# Mutating a nanobody against a DUF2620 protein

The target is a DUF2620 domain-containing protein from the Terrabacteria group; the sequence here may cover just one domain.

Target sequence: MKIAIGGMQKREMEEAVKKACPEAETIVTTDMGAVPLLKDGRADYYFGACESGGGAAISILIGLMGYGKCCTVCKNGGKPNEEEIRKYVKDGKICFGMTVSNIDGTVPVLMKVLLEQENH

Starting nanobody: QVQLVESGGGLVQPGGSLRLSCVASGFTSIFTSMNWFRQAPGKEREFVAGVWYEGDETYYADSVKGRFTVSRDDAKNTVYLQMNSLKPEDTGVYYCKRRDARTNRILWGQGTQVTVSS

Predicted structure:
Amino acid sequence: MKIAIGGMQKREMEEAVKKACPEAETIVTTDMGAVPLLKDGRADYYFGACESGGGAAISILIGLMGYGKCCTVCKNGGKPNEEEIRKYVKDGKICFGMTVSNIDGTVPVLMKVLLEQENH
Amino acid sequence: QVQLVESGGGLVQPGGSLRLSCVASGFTSIFTSMNWFRQAPGKEREFVAGVWYEGDETYYADSVKGRFTVSRDDAKNTVYLQMNSLKPEDTGVYYCKRRDARTNRILWGQGTQVTVSS
């Protein structure tokens, strides 16, 4: 599993991904740089954080990958919802935005759902 | 069950050509991406060429640009890799990778060996 990382707090995001799944490969990049990686399959998913979780970290991805490929999985003041994330993944989402304030709470839930996809 | 099966590998001399195929069997499926990767002994797997379905966008690693061409036949659920002007450095196992649009799952084939040697 290869995760392209953009947005804010990329080091913290990379650490959270590696903690949740040590076998995961991470590619620290920019929002713009992630697009060709996703399209040519060098990355499987994009994770990006912003201050509010309101979508700033995925706005370029929405424009270049399409709205149907992108979602926000945790906004500031909120919690990740595992069932909601399963629905997003089932609906074809591959670009995931979240608040910087809850990277550590969000990434484990997101990775759990994505790893379930690979085991089928 | 969707399975990806690669074929068309073999032994070829430098400068020769091969055409790889990747067919999806089991049922008709819709994909968002189709990609070729390769792995030489003792090396990490590397990207070779790919197609992003929306917009029919093609991508090539710098090492194969101008020599390899990816194409597809959606009616047959098949992706091709035409490999021309082959070099010993192109030796490796070639894998097909595809993302299923309905399930959002990533599927890999078993690989086909390409050997470029005198």

Numbering runs sequentially along each chain, without an antibody scheme. The target site combines helical residues (including K39, D40, M65, K69, V89 and Q117), the strand residue Y45, and loop residues (including G41, R42, D44, G92 to I94 and H120).

All structures and outcomes here are computed, so even the believable ones remain unmeasured predictions. Each trial mutates the nanobody and compares it with the parent, the best design up to that point.

## Trial 1: N104D

Q: What happens when N104 in CDR3 becomes aspartate?

A: N104D ranks far lower and is dropped. N104 hydrogen-bonds to the backbone of target V89 and K93 and rests against G92, whereas the variant cannot be placed reliably. Aspartate has a similar shape but is charged and lacks the amide NH2, so the loss of a hydrogen-bond donor is a likely cause.

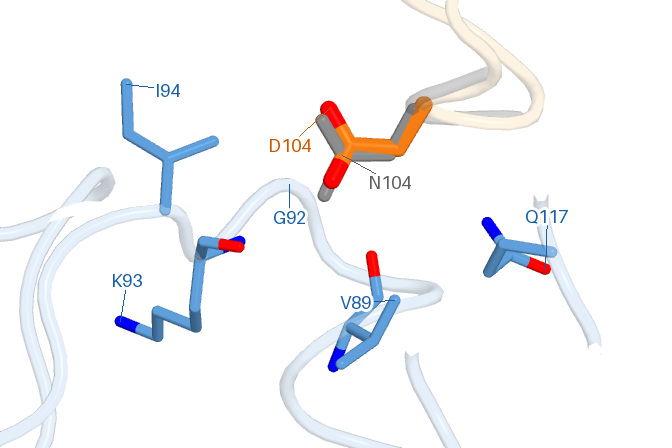
N104D overlaid on the parent's pose near target V89, G92 and K93, with the old side chain gray, the new one orange and target residues blue. Each close-up shows one of several predicted models, with close polar atoms joined by dashes; the text follows the consensus of the predictions, so the two can differ.

## Trial 2: Y59Q

Q: How does glutamine compare with tyrosine at position 59 in CDR2?

A: Y59Q ranks about level with the parent, which stays. Y59 lies against target K39 and D40, while Q59 touches only D40. The aromatic ring and its K39 contact appear dispensable.

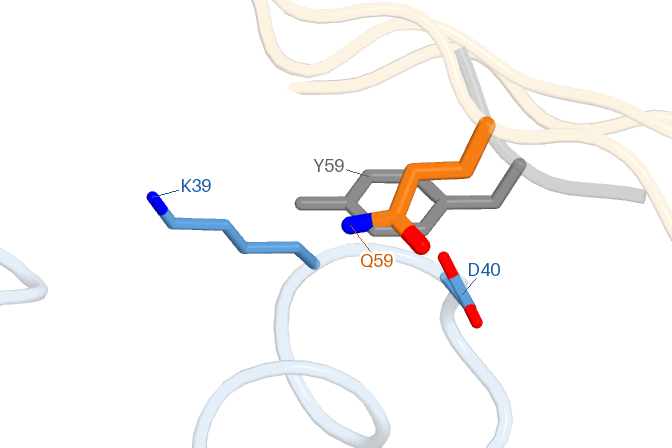
Y59Q beside target K39 and D40.

## Trial 3: S33D and E57A

Q: What follows from pairing S33D in CDR1 with E57A in CDR2?

A: The pair brings a large predicted loss and is discarded. In the parent, S33 grazes target K39, and E57 lies along that lysine and forms a salt bridge with it. The variant has no dependable binding geometry. Removing the salt bridge could explain this, but the new charge at 33 could also be responsible.

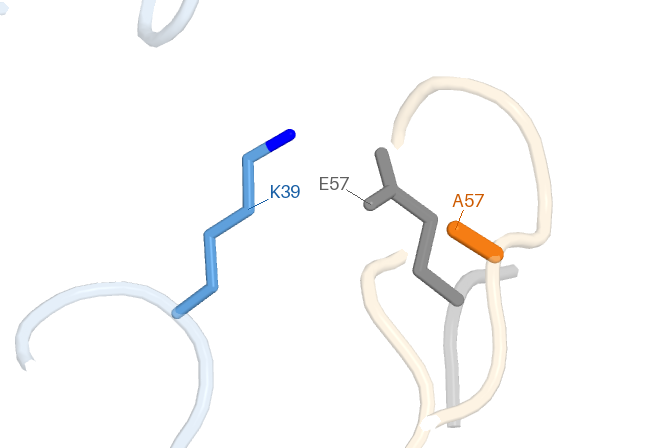
E57A with target K39.

## Trial 4: Y59N

Q: How does asparagine fare at position 59 in CDR2?

A: Y59N is predicted to bind better and becomes the parent. N59 gives up tyrosine's contact with target K39 but stays against D40 and adds a hydrogen bond to it. Glutamine, one carbon longer, made no such bond, suggesting that the shorter amide has the appropriate reach.

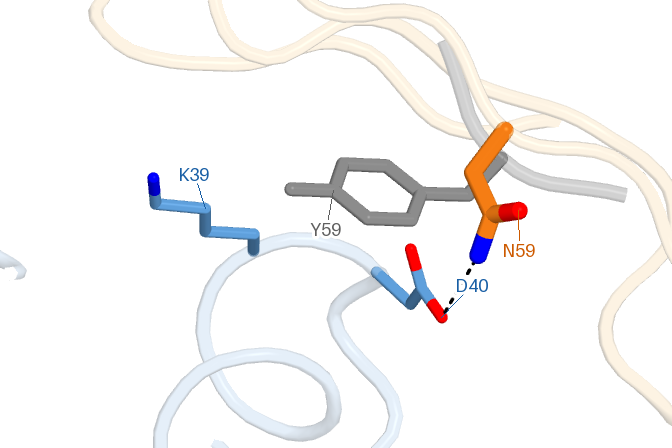
Y59N next to target K39 and D40.

## Trial 5: I106S

Q: What does serine do in place of I106 in CDR3?

A: Predicted binding is much weaker with I106S, so isoleucine stays. I106 sits against target D44, and with serine no convincing complex emerges. A small polar side chain may remove nonpolar bulk that supports the loop or the interface.

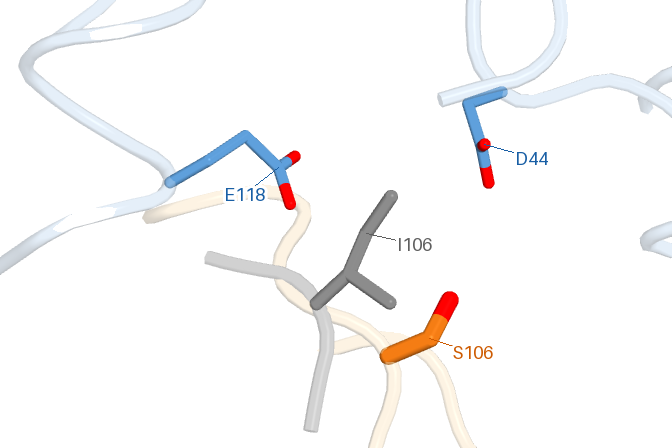
I106S near target D44 and E118.

## Trial 6: F31R

Q: What is the effect of exchanging F31 in CDR1 for arginine?

A: F31R ranks far below the parent and is set aside. F31 has no persistent contact with the target, yet the variant's placement becomes uncertain. The contacts do not explain this; perhaps the ring helps shape CDR1.

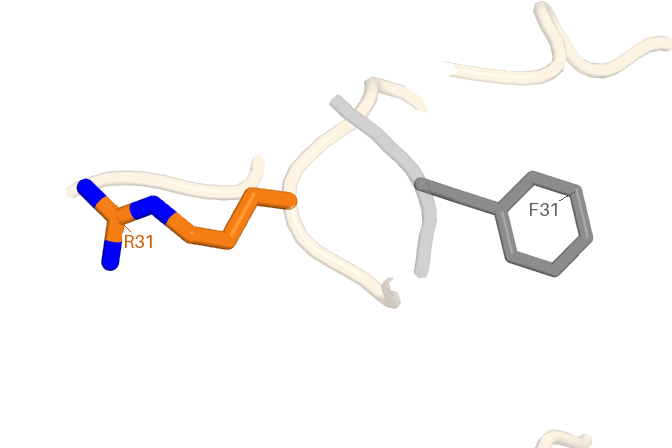
F31R, with no target residue close enough to draw.

## Trial 7: T103D

Q: How does the design respond to aspartate at position 103 in CDR3?

A: T103D leaves predicted binding essentially unchanged and is not kept. Both threonine and aspartate hydrogen-bond to target Q117 through their own backbone, which probably explains why this side-chain swap matters little.

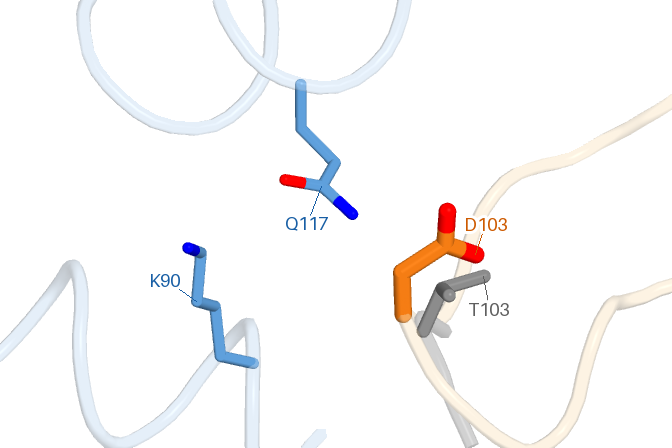
T103D near target K90 and Q117.

## Trial 8: I106V

Q: What happens with valine at position 106 in CDR3?

A: I106V ranks about the same, and the parent stands. Where isoleucine presses against target D44, valine only brushes D44 and E118. Considered alongside serine, this suggests that a branched, nonpolar side chain matters more than close contact with D44.

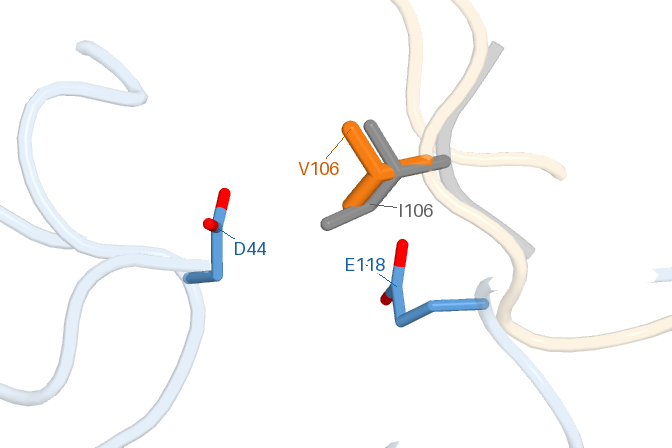
I106V with target D44 and E118.

## Trial 9: R105K

Q: How does lysine compare with arginine at position 105 in CDR3?

A: R105K gives no clear predicted gain or loss, so arginine remains. R105 lies against target Q117 and H120 and hydrogen-bonds to the H120 backbone. Lysine keeps both contacts without that bond, so a long, positively charged side chain seems sufficient.

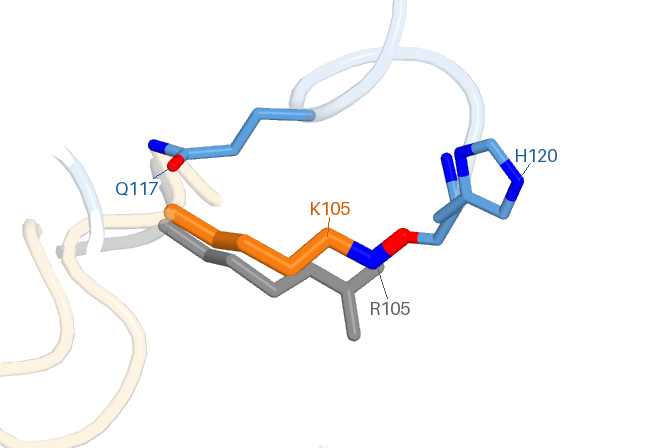
R105K alongside target Q117 and H120.

## Trial 10: N35G

Q: What comes of replacing N35 in CDR1 with glycine?

A: Predicted binding holds roughly steady with N35G, which is not adopted. N35 touches target D40 and hydrogen-bonds to its backbone. Glycine hardly reaches D40, and the nanobody's N59 also stops packing against it. The contacts do not show why these losses cost so little.

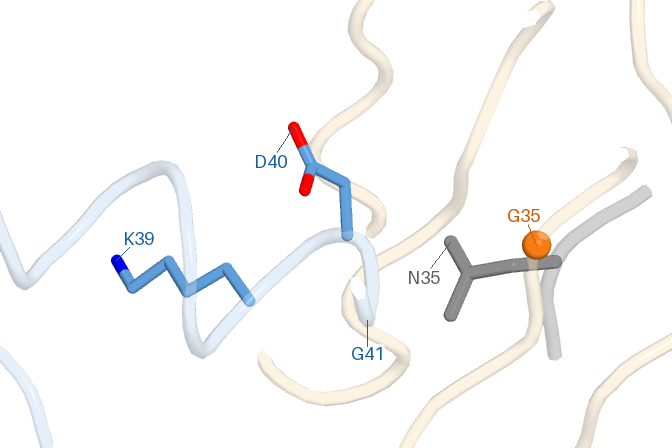
N35G near target K39, D40 and G41.

## Trial 11: N35Q and T103V

Q: How do N35Q in CDR1 and T103V in CDR3 fare together?

A: The combination is predicted to destabilize the complex, and the parent stays. The longer Q35 shifts its hydrogen bond from the backbone of target D40 to that of K39, and lies against D40 and G41. V103 keeps the main-chain bond to target Q117. Nothing here clearly explains the loss or assigns it to one mutation.

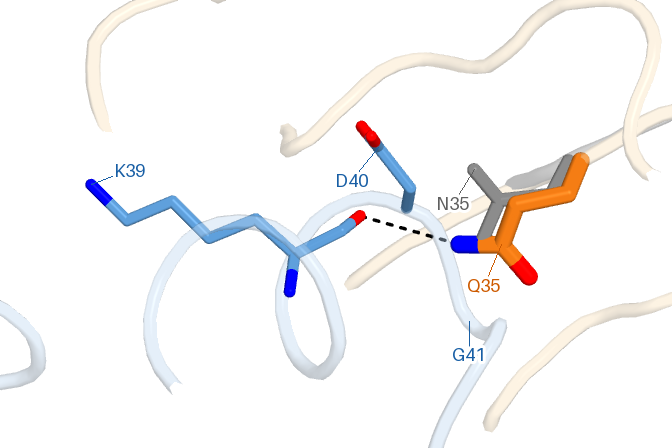
N35Q beside target K39, D40 and G41.

## Trial 12: I30T

Q: What does threonine do in place of I30 in CDR1?

A: I30T yields a predicted gain and is carried forward with Y59N. Neither isoleucine nor threonine touches the target consistently, so the contacts offer no explanation. A more polar residue might suit the loop's conformation or its exposure to solvent.

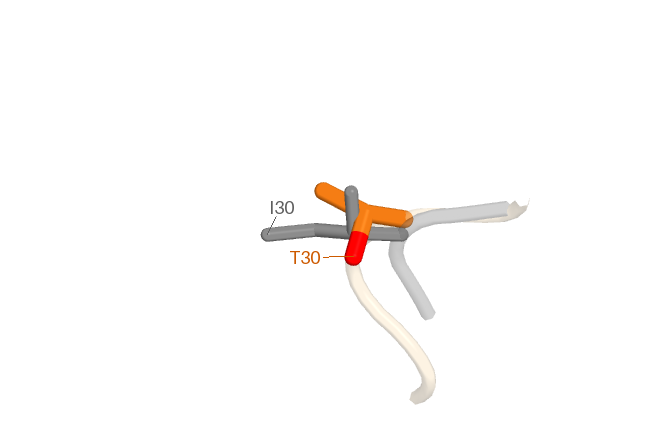
I30T, with no target residue within drawing range.

## Trial 13: M34N and N35Q

Q: What results from combining the neighboring CDR1 mutations M34N and N35Q?

A: The pair ranks higher, and both mutations join the parent. Position 34 makes no lasting target contact before or after. Q35 again trades the bond to target D40's backbone for one to K39's, touching D40 and G41.

That same arrangement accompanied a loss in trial 11, with a different partner mutation and without I30T. Neither M34N nor N35Q is tested alone, so the credit belongs to the pair.

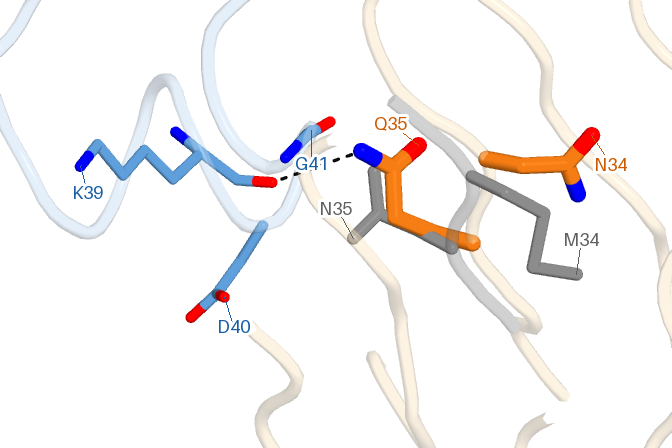
M34N and N35Q with target K39, D40 and G41.

## Trial 14: T103R

Q: How does arginine fare at position 103 in CDR3?

A: T103R is predicted to bind worse, so threonine stays. R103 retains the backbone bond to target Q117 and adds a hydrogen bond to H120, but an extra bond need not be a net benefit. Arginine's bulk, or its charge near the nanobody's R105, may carry a cost that aspartate avoided.

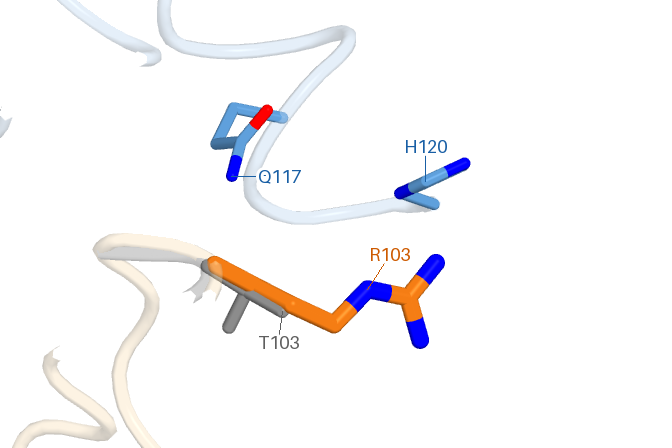
T103R near target Q117 and H120.

## Trial 15: T32N and N104Y

Q: What happens when T32N in CDR1 accompanies N104Y in CDR3?

A: Together they are predicted to destabilize the complex greatly, and neither is kept. Residue 32 only skims target K69 in either form. Y104 lies against target D91 and G92 but loses asparagine's bonds to the V89 and K93 backbone, while the nanobody's R105 no longer packs against Q117. Given N104D, position 104 is the likelier cause, though a role for T32N cannot be excluded.

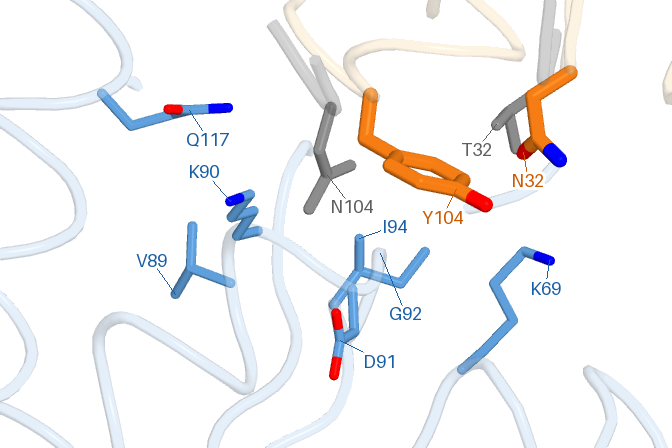
N104Y and T32N with target residues including K69, V89, D91, G92 and Q117.

## Trial 16: R99F

Q: What is the effect of phenylalanine in place of R99 in CDR3?

A: R99F produces a large predicted loss and is discarded. R99 hydrogen-bonds to the backbone of target D44 and rests on I94, while the variant finds no trustworthy docking position. Phenylalanine offers nonpolar surface but no side-chain donor or charge, suggesting that arginine's polar tip is important.

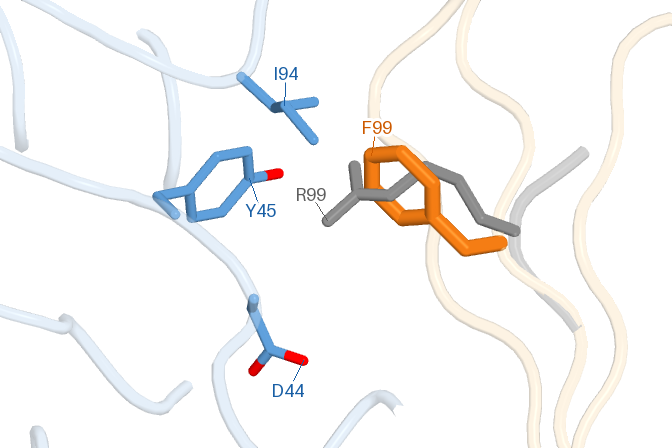
R99F superimposed on the parent's pose near target D44, Y45 and I94.

## The resulting design

The best design is the parent from trial 13, carrying I30T, M34N, N35Q and Y59N. It ranks far higher than the start, and its interface is predicted with confidence.

Final nanobody: QVQLVESGGGLVQPGGSLRLSCVASGFTSTFTSNQWFRQAPGKEREFVAGVWYEGDETNYADSVKGRFTVSRDDAKNTVYLQMNSLKPEDTGVYYCKRRDARTNRILWGQGTQVTVSS

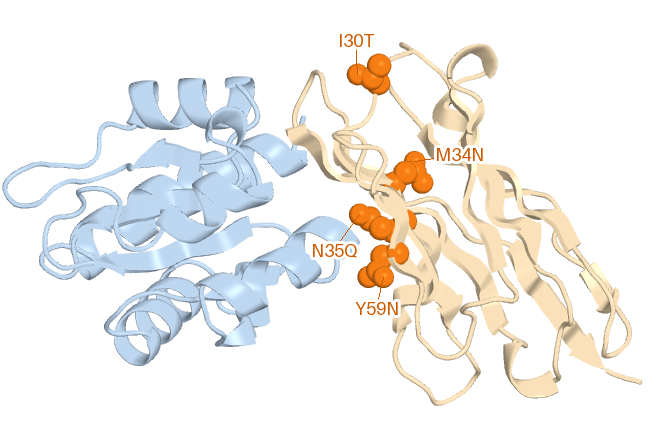
The whole final complex, with the target pale blue, the nanobody pale orange and side chains that differ from the start as orange spheres.

## What this target wants from a binder

The predictions favor hydrogen-bond donors that reach the target's backbone: a compact amide at nanobody position 104 for V89 and K93, and arginine at 99 for D44. Around target K39 and D40, they favor asparagine at 59, and glutamine at 35 when paired with N34. Position 106 appears to need a branched nonpolar residue, 105 accepts arginine or lysine, and 103 accepts threonine or aspartate. Away from the contacts, T30 and F31 are preferred.

The modelled interface also includes salt bridges from E57 to target K39 and from K97 to target D44. Aromatic residues complete it, with F37 against target G41 and R42, F47 against D40 and R42, and W52 against K39, M65 and K69. None of these five nanobody positions is tested individually.

The predictions argue against aspartate at 104, phenylalanine at 99, serine at 106 and arginine at 31 or 103. They also disfavor the pairs S33D with E57A, N35Q with T103V, and T32N with N104Y.